# Designing a minibinder for a UTRA domain

The target is a UTRA domain-containing protein from the Terrabacteria group.

Target sequence: MSFDLADANQTLTSKVITFKVTFPSPEVKERLTLSAQQPVYEIIRLRIIDGVNSVLEHTYMPVNLAPGLTDEILENSIYSYLKKDLHLTFAGAFRNIQADKADKYDQEYLECAPTDPVLEVEQVVYLDSGQPIEYSRSRNRYDRRGYTYLDVNNC

Starting binder sequence: ERYVKPDDNSFDIDDEDSIRRLGEYLKKHFDKNDPEYKSVLEILVAHIKQYKGDNAEEYLEVFLKYAR

Predicted structure:
């Protein structure tokens, strides 16, 4: 998953800025294909790679599909928990990737200049059933993060 | 703003006040005879039990007191 941000030669730590239960907005309901008044986790994490603030993630996950999240899990690996403890399997993800100007929160949390760009990744992650389990927007510091894709099967 | 402060539909599950407010939200916005109320109540009870671990009983007591 794109949330495994560091390779073997880098140190990744995570700071939890927000961890709440939210009854979601219409946009979040639509992206997560939620019916009715189902609650979600609302999580904001700062990902720190080799001591540098690198990614600011804003994540929504249905509580009933990812039960039992804790600060300890959020500080380590959400997807390790989902795979190993909840035994969930994943079909893939939708991603929309855009360059943007650093806003006030990017400047505060990523410690970047107002003139610095950020890379925004909007993402929906799907279980093998086709059910969405994550809707997120991540703000990546331009000089710390890039996205690399290999298209196989030019089909 | 993408990091807008929580309004009355978002709840920090770290403390007793936030758990009380979550219970009050359910009481205000759900019909207790609606099957969805029971479903959402059970989901949140399970979450509080797992998140608080050995300390869950006092938080569940608060939550249920205000949700019902």
């Amino acid at each position: 998953m794109s949330f495994d941000l560091a390779d073997a030669n880098q140190t990744l730590t995570s700071k939890v800025i927000t961890f709440k239960v939210t009854f979601p907005s219409p946009e979040v309901k639509e992206r997560l294909t939620l019916s009715a008044q189902q609650p979600v986790y609302e999580i904001i994490r700062l990902r720190i790679i080799d001591g540098v603030n690198s990614v600011l993630e804003h994540t929504y996950m249905p509580v009933n599909l990812a039960p039992g999240l804790t600060d300890e899990i959020l500080e380590n690996s959400i997807y390790s928990y989902l795979k190993k403890d909840l035994h969930l399997t994943f079909a893939g993800a939708f991603r929309n990737i855009q360059a943007d100007k650093a806003d006030k929160y990017d400047q505060e949390y990523l410690e970047c200049a107002p003139t610095d760009p950020v890379l925004e990744v909007e993402q929906v992650v799907y279980l093998d059933s086709g059910q969405p389990i994550e809707y997120s927007r991540s703000r990546n510091r331009y000089d710390r993060r890039g996205y690399t894709y290999l298209d196989v099967n030019n089909c | 703003e993408r990091y807008v402060k929580p309004d009355d539909n978002s709840f920090d599950i770290d403390d007793e006040d936030s758990i009380r407010r979550l219970g009050e939200y359910l009481k205000k916005h759900f019909d207790k005879n609606d099957p969805e109320y029971k479903s959402v109540l059970e989901i949140l009870v399970a979450h509080i039990k797992q998140y608080k671990g050995d300390n869950a009983e006092e938080y569940l007591e608060v939550f249920l007191k205000y949700a019902r």

Nothing here is measured in the laboratory: the structures and binding effects are all computational predictions.

## The binder's opening loop and second helix

We begin with p.Asn9Ile + p.Ile43Leu + p.His47Leu. In the binder's opening loop, Asn9 hydrogen-bonds to the backbone of target Phe23. On its second helix, Ile43 rests against target Val63 and Asn64, and His47 hydrogen-bonds to target Tyr41.

This candidate is predicted to bind far worse, and the starting binder remains our working design. No reliable bound structure emerges. Losing two side chains capable of hydrogen bonding may contribute.

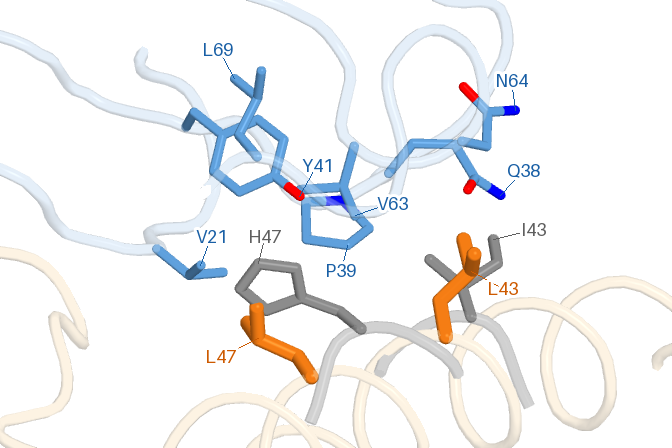
Binder mutations p.Ile43Leu + p.His47Leu near target Tyr41, Val63 and Asn64, with old side chains gray, new ones orange and target residues blue. Here and below, any dashes link polar atoms that lie close in one sampled model; only those that persist from model to model count as bonds in the text.

Next comes p.Arg2Gln + p.Asp14Glu + p.His29Lys. Binder Arg2 forms salt bridges with target Asp103 and Asp106, but also lies against the like-charged Arg139. Asp14 has no steady partner, and His29 only grazes target Gln37.

The predicted effect is negative, so we keep the working design. The binder's placement becomes uncertain. Glutamine removes both attraction and repulsion, leaving the cause unclear.

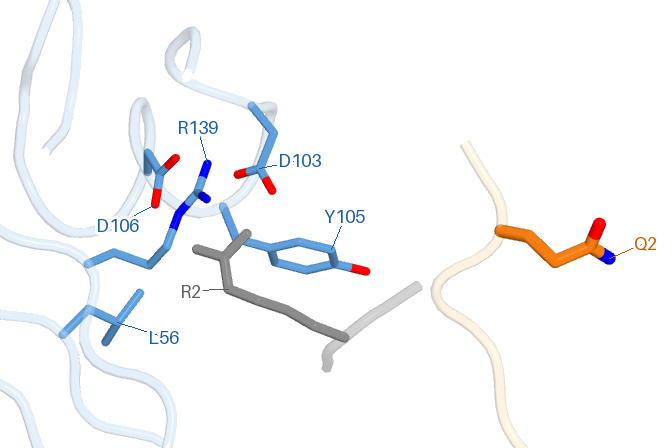
Mutation p.Arg2Gln, laid onto the earlier pose, with target Asp103, Asp106 and Arg139.

Now take p.Asn9Pro + p.Glu36Leu + p.Ile43Val. Binder Asn9 pairs backbone to backbone with target Phe23, Glu36 hydrogen-bonds to the backbone of target Gln37, and Ile43 meets target Val63 and Asn64.

The combination is predicted to weaken binding greatly and is dropped. There is no dependable model of the complex, but chemistry suggests suspects: proline lacks a backbone hydrogen to donate, leucine's side chain cannot hydrogen-bond, and valine has less reach.

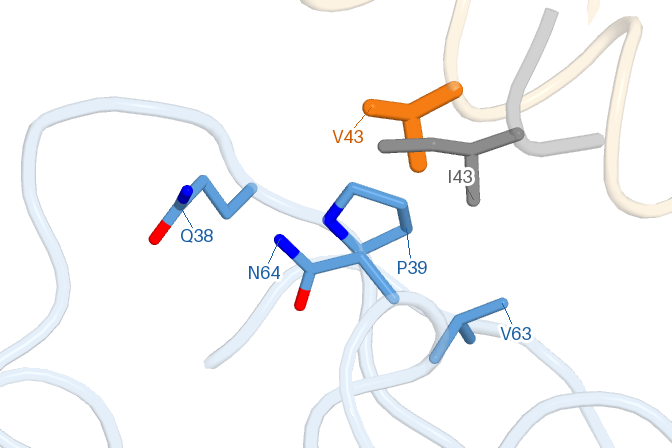
Mutation p.Ile43Val beside target Pro39, Val63 and Asn64.

## Along the binder's helices

In p.Pro35Gln + p.Ala46Glu, both mutations fall on the second helix, at positions with no steady target contact.

The candidate is predicted to bind better and becomes the working design. Neither new side chain engages the target. Elsewhere, binder His29 gains a backbone hydrogen bond with target Gln37, while Glu36 loses its packing against that residue. The contacts offer no clear explanation, though replacing proline could alter the helix.

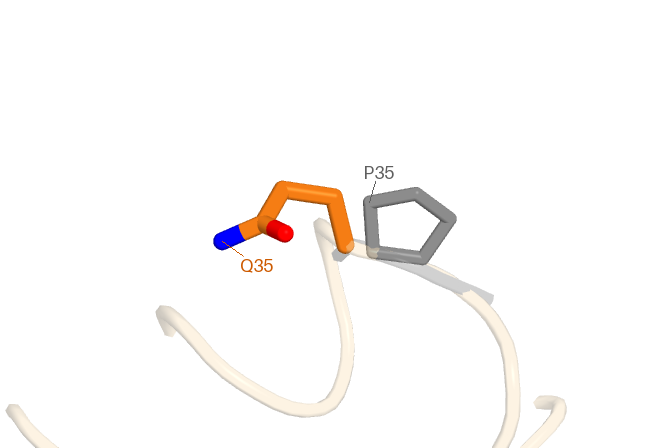
Mutation p.Pro35Gln, with no target residue close enough to be drawn.

We turn to p.Ile19Val + p.Gln50Tyr. Ile19, in the binder's first helix, has no lasting target contact. Gln50 lies against target Gly68 and hydrogen-bonds to its backbone.

The pair is predicted to strengthen binding, and we carry both forward. Tyr50 gives up the hydrogen bond but stays against Gly68, while binder His47 gains contact with target Val21. Glycine leaves the backbone exposed, which may suit a flat ring, although Val19 could also contribute indirectly.

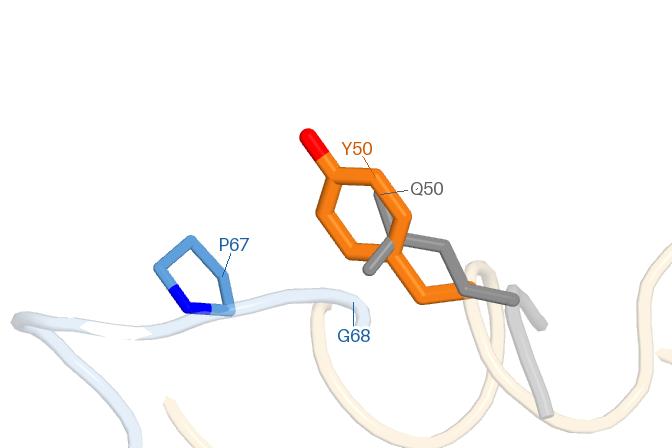
Mutation p.Gln50Tyr beside target Pro67 and Gly68.

Consider p.Asp14Ser + p.Val40Asn + p.Glu57Pro. Of these binder residues, only Val40 steadily touches the target, at Phe23 and Pro39.

Here the predicted effect is positive, and all three join the working design. Asn40 keeps the Pro39 contact and hydrogen-bonds to the backbone of target Gln37, while binder positions 11, 26 and 40 lose packing against Phe23. A small amide reaching an exposed backbone may outweigh that loss, but the other mutations, still without contacts, cannot be excluded.

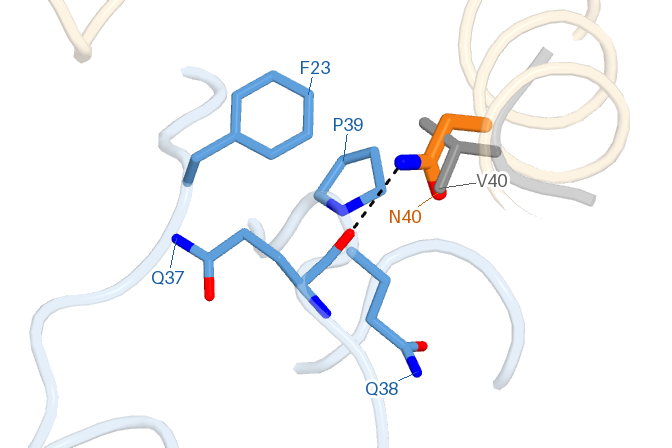
Mutation p.Val40Asn among target Phe23, Gln37 and Pro39.

## The two ends of the interface

Our next candidate is p.Arg2Met + p.Glu36Phe + p.Tyr50Phe. Binder Arg2 now bridges to target Asp100 and Asp103, Glu36 touches target Ala36 and bonds to the Gln37 backbone, and Tyr50 covers target Gly68.

It is predicted to bind worse, so we set it aside. Met2 lies against target His58 and Arg137, Phe36 keeps only Ala36, and Phe50 stays on Gly68. Binder Asp7 gains a salt bridge with target Lys20. The lost hydrogen bond to Gln37 is one plausible cost.

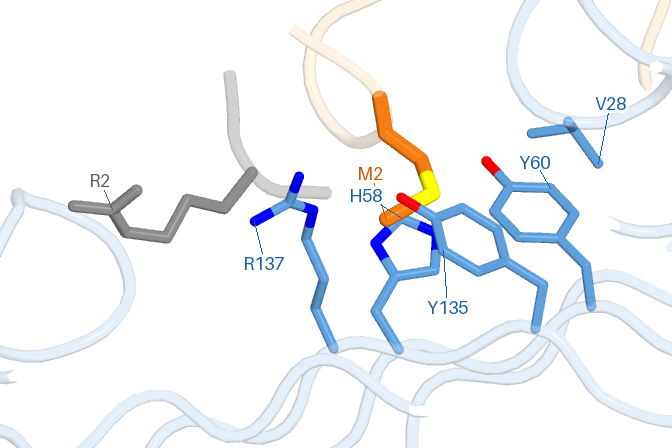
Mutation p.Arg2Met near target His58 and Arg137, with the old binder laid onto the new pose.

With p.Ser10Glu + p.His47Asn + p.Tyr51Phe, we alter three polar groups. Binder Ser10 hydrogen-bonds to target Glu42, and His47 sits against target Val21 and Tyr41. Tyr51 touches target Phe19 and hydrogen-bonds to Asp71.

The predicted effect is strongly negative, and the working design stands. No convincing bound arrangement is found. Glu10 could be repelled by target Glu42, and Asn47 lacks the ring that covered Val21 and Tyr41.

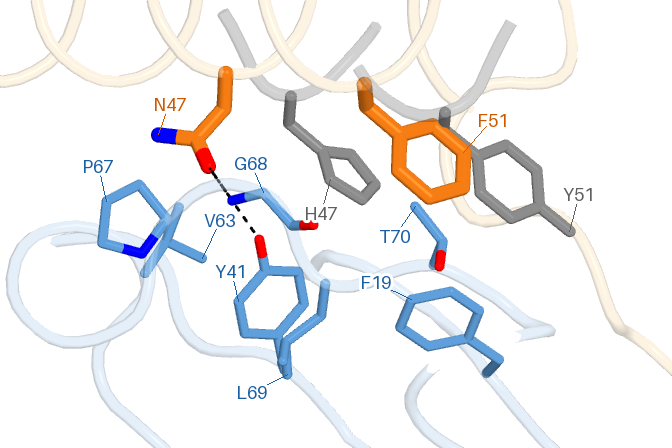
Mutations p.His47Asn + p.Tyr51Phe near target Phe19, Tyr41 and Thr70.

Then we have p.Glu1Asn + p.Arg2Pro + p.Tyr51Leu. Binder Glu1 brushes target Tyr105. Arg2 has its salt bridges, a backbone hydrogen bond with target His58 and its like-charged neighbor, target Arg139. Tyr51 meets target Phe19 and Asp71.

This set is predicted to strengthen binding and is adopted. Asn1 settles against Tyr105, Pro2 has no steady contact, and Leu51 retains Phe19. Binder Tyr50 also reaches target Pro67. The salt bridges and the Asp71 bond are therefore dispensable in this combination. Perhaps a neutral, stiffer tip sits more easily beside mixed charges.

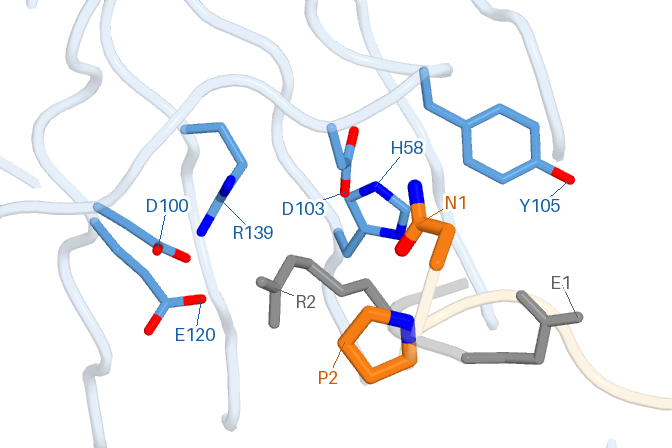
Mutations p.Glu1Asn + p.Arg2Pro near target Asp103, Tyr105 and Arg139.

Now for p.Asn1Lys + p.Asp7Phe + p.Ile43Val. Binder Asn1 leans on target Tyr105, Asp7 has no steady partner, and Ile43 spans target Pro39, Val63 and Asn64.

The candidate is predicted to bind much worse and is discarded, with its position on the target unresolved. Val43 again accompanies a large predicted loss, suggesting that isoleucine's extra carbon matters, though neither candidate isolates it.

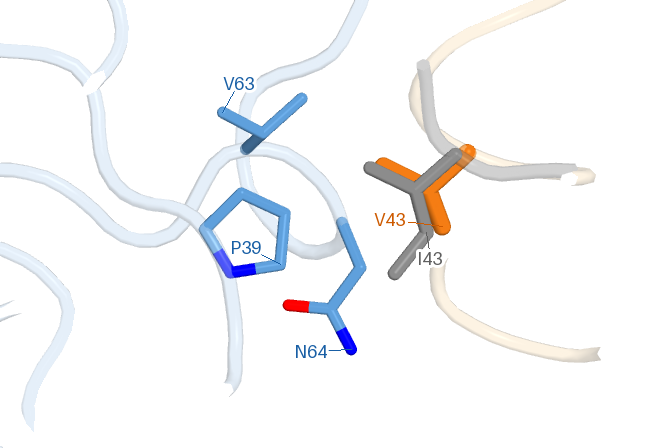
Mutation p.Ile43Val facing target Pro39, Val63 and Asn64.

## Around target Val21 and Phe23

We move to p.Asn1Asp + p.Phe11Leu + p.Phe30His. Binder Asn1 touches target Tyr105. Phe11 pairs with the backbone of target Val21, and both it and Phe30 press against target Phe23, with Phe30 also reaching Gln37.

These mutations are predicted to weaken binding sharply and are not kept. The complex cannot be modelled reliably. Replacing two phenylalanines may thin the hydrophobic cover around Phe23.

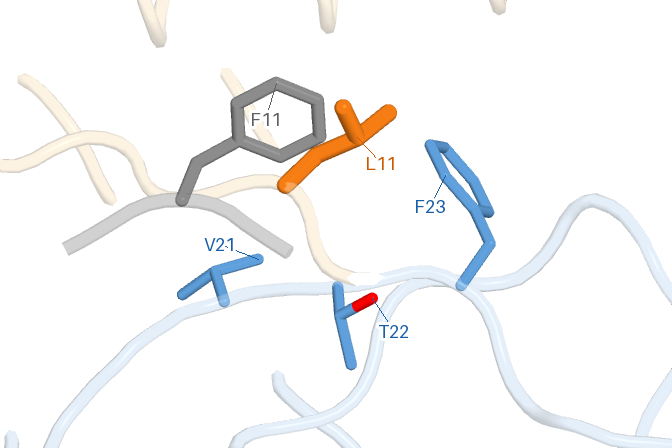
Mutation p.Phe11Leu alongside target Val21, Thr22 and Phe23.

Take p.Lys5His + p.Asn9Arg + p.Leu26Glu. Binder Lys5 skims target Thr22, Glu42 and Tyr60. Asn9 hydrogen-bonds with target Thr22 and Phe23, and Leu26 lightly touches Phe23.

The predicted effect is large and negative, so the working design is unchanged. The binder shifts, bringing its Leu22 against Phe23. His5 has no steady contact, and Arg9 keeps only the backbone pairing with Phe23. Likely costs include asparagine's lost bonds and the charge of Glu26 beside an aromatic ring.

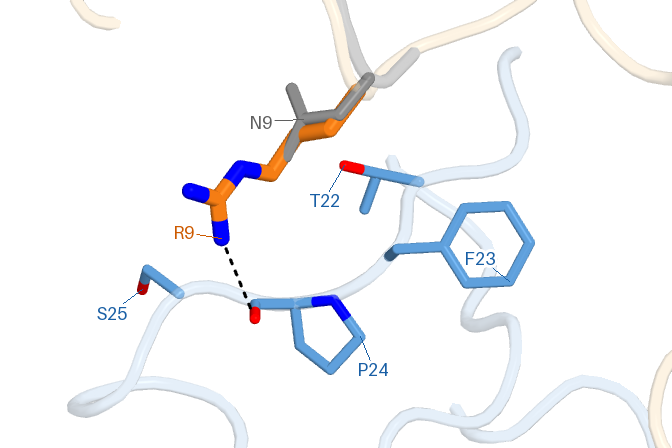
Mutation p.Asn9Arg beside target Thr22, Phe23 and Pro24.

Next is p.Leu22Ala + p.Glu36Lys + p.Leu44Trp. Binder Leu22 grazes target Phe23, Glu36 bonds to the backbone of target Gln37, and Leu44 rests on target Pro39.

This candidate is predicted to bind far worse, and we leave it behind. Without a trustworthy bound structure, we can only suspect that tryptophan crowds Pro39 or that lysine disrupts the Gln37 contact.

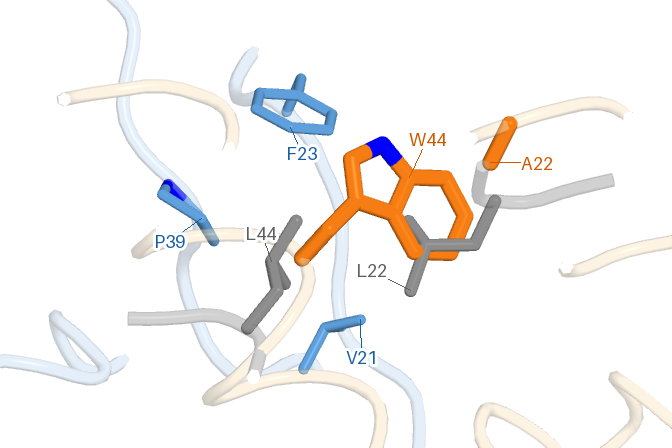
Mutations p.Leu22Ala + p.Leu44Trp, laid onto the earlier pose, with target Val21, Phe23 and Pro39.

One of those mutations returns in p.Pro6Ala + p.Leu22Ala + p.Leu64Lys. Binder Leu22 has only its glancing contact with target Phe23, while Pro6 in the loop and Leu64 in the third helix have no steady ones.

The combination is predicted to bind better and becomes the working design. None of the new residues holds the target, but binder Phe11 gains packing against target Val21, and Leu26 and Asn40 against Phe23. Removing bulk may let these neighbors settle closer. Since Ala22 is tolerated here, the previous loss more likely involves Lys36 or Trp44.

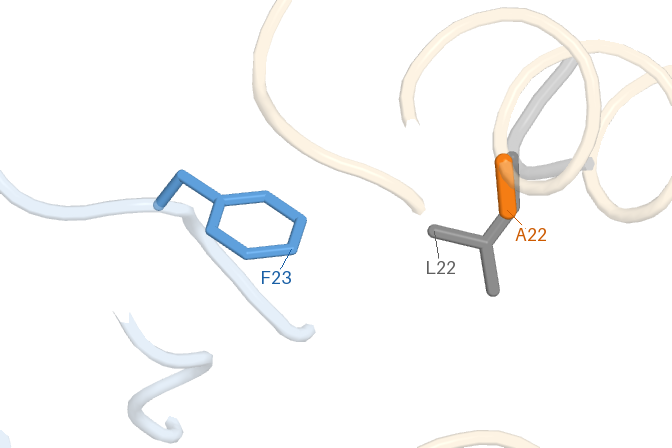
Mutation p.Leu22Ala near target Phe23.

## The target's strands and their neighbors

Here is p.Tyr3Leu + p.Asn40Arg + p.Leu51Ala. Binder Tyr3 nestles among target Ile44, Leu56, Tyr105 and Tyr109, with a backbone hydrogen bond to Thr18. Asn40 meets target Phe23, Gln37 and Pro39, and Leu51 touches target Phe19 and Thr70.

The set is predicted to weaken binding severely and is rejected. No clear binding geometry emerges. Leu3 and Ala51 offer less surface, while arginine may be too long for position 40.

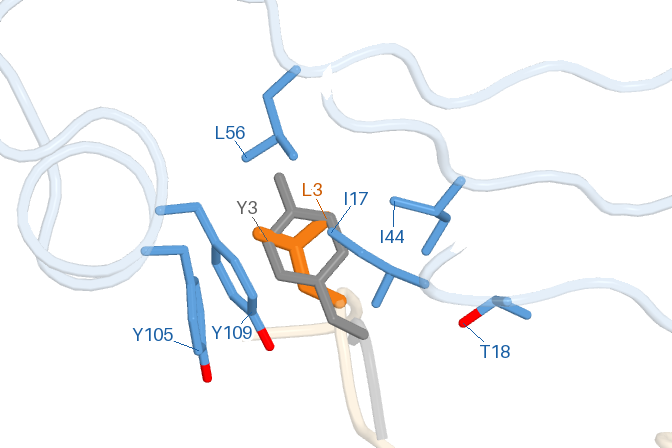
Mutation p.Tyr3Leu, laid onto the earlier pose, among target Ile44, Leu56, Tyr105 and Tyr109.

In p.Pro2Arg + p.Tyr3Pro + p.Asn40Thr, binder Pro2 starts against target Tyr105. Tyr3 occupies its hydrophobic site, and Asn40 bonds to the backbone of target Gln37.

The predicted effect is heavily negative, and we retain the working design. The binder's placement is again uncertain. Proline removes both the aromatic ring and the backbone hydrogen at position 3, and threonine may fall short of Gln37. Restoring Arg2 does not compensate.

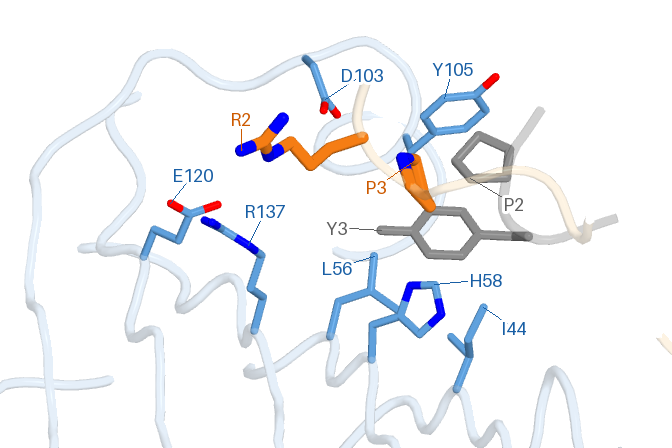
Mutations p.Pro2Arg + p.Tyr3Pro, laid onto the earlier pose, near target Ile44, Leu56 and Tyr105.

Consider p.Phe11Trp + p.Asp12Ser + p.Leu51Ile. Binder Phe11 lies against target Val21 and Phe23, Asp12 against target Lys20, and Leu51 against target Phe19 and Thr70.

It is predicted to bind much worse and is not adopted. Trp11 preserves the old contacts, but Ser12 only brushes Phe19 and Lys20, and Ile51 loses Thr70. Binder Phe30 also loses target Gln37, and Leu44 loses Phe23. The larger ring may displace its neighbors, while serine removes a negative charge beside lysine.

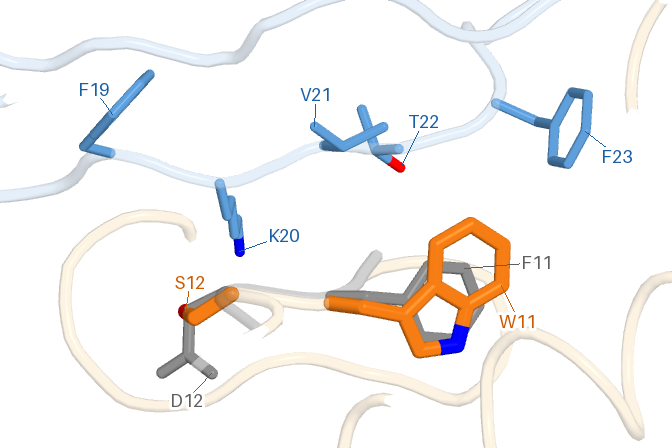
Mutations p.Phe11Trp + p.Asp12Ser along target Lys20, Val21 and Phe23.

## What this target wants

The best design is the one completed by p.Pro6Ala + p.Leu22Ala + p.Leu64Lys. It is predicted to bind far better than the start, with a confidently modelled interface.

Final binder sequence: NPYVKADDNSFDISDEDSVRRAGEYLKKHFDKNDQEYKSNLEILVEHIKYLKGDNAPEYLEVFKKYAR

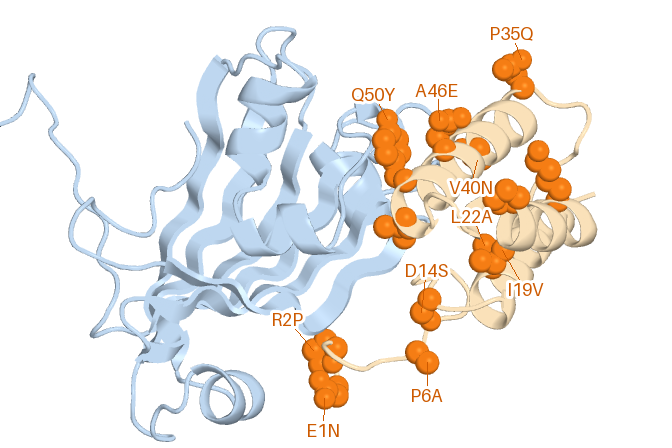
The final complex, with the target pale blue, the binder pale orange and side chains that differ from the start as orange spheres.

Because the mutations come in groups, individual preferences remain inferences. In the binder's loop, the predictions favor a neutral Asn1 and Pro2 against target Tyr105, and an aromatic Tyr3 among target Ile44, Leu56, Tyr105 and Tyr109. They favor Asn9 and Phe11 pairing with the backbone of target Phe23 and Val21, with Asp12 beside target Lys20.

Target Phe23 is best surrounded by hydrophobic side chains: binder Phe11, Tyr25, Leu26, Phe30 and Leu44. On the second helix, the predictions favor polar Glu36 and Asn40 for the target's Gln37 backbone, and Ile43 for its Pro39, Val63 and Asn64. They also favor the His47 ring against target Val21 and Tyr41, Tyr50 over Pro67 and Gly68, and Leu51 against Phe19 and Thr70.

The predictions argue against trimming binder Tyr3, Phe11 or Ile43, placing tryptophan at 11 or 44, adding charge at 26, or replacing Asn9, Glu36 or His47. They favor close fit and hydrogen bonds to the target's backbone, with no need for salt bridges from position 2.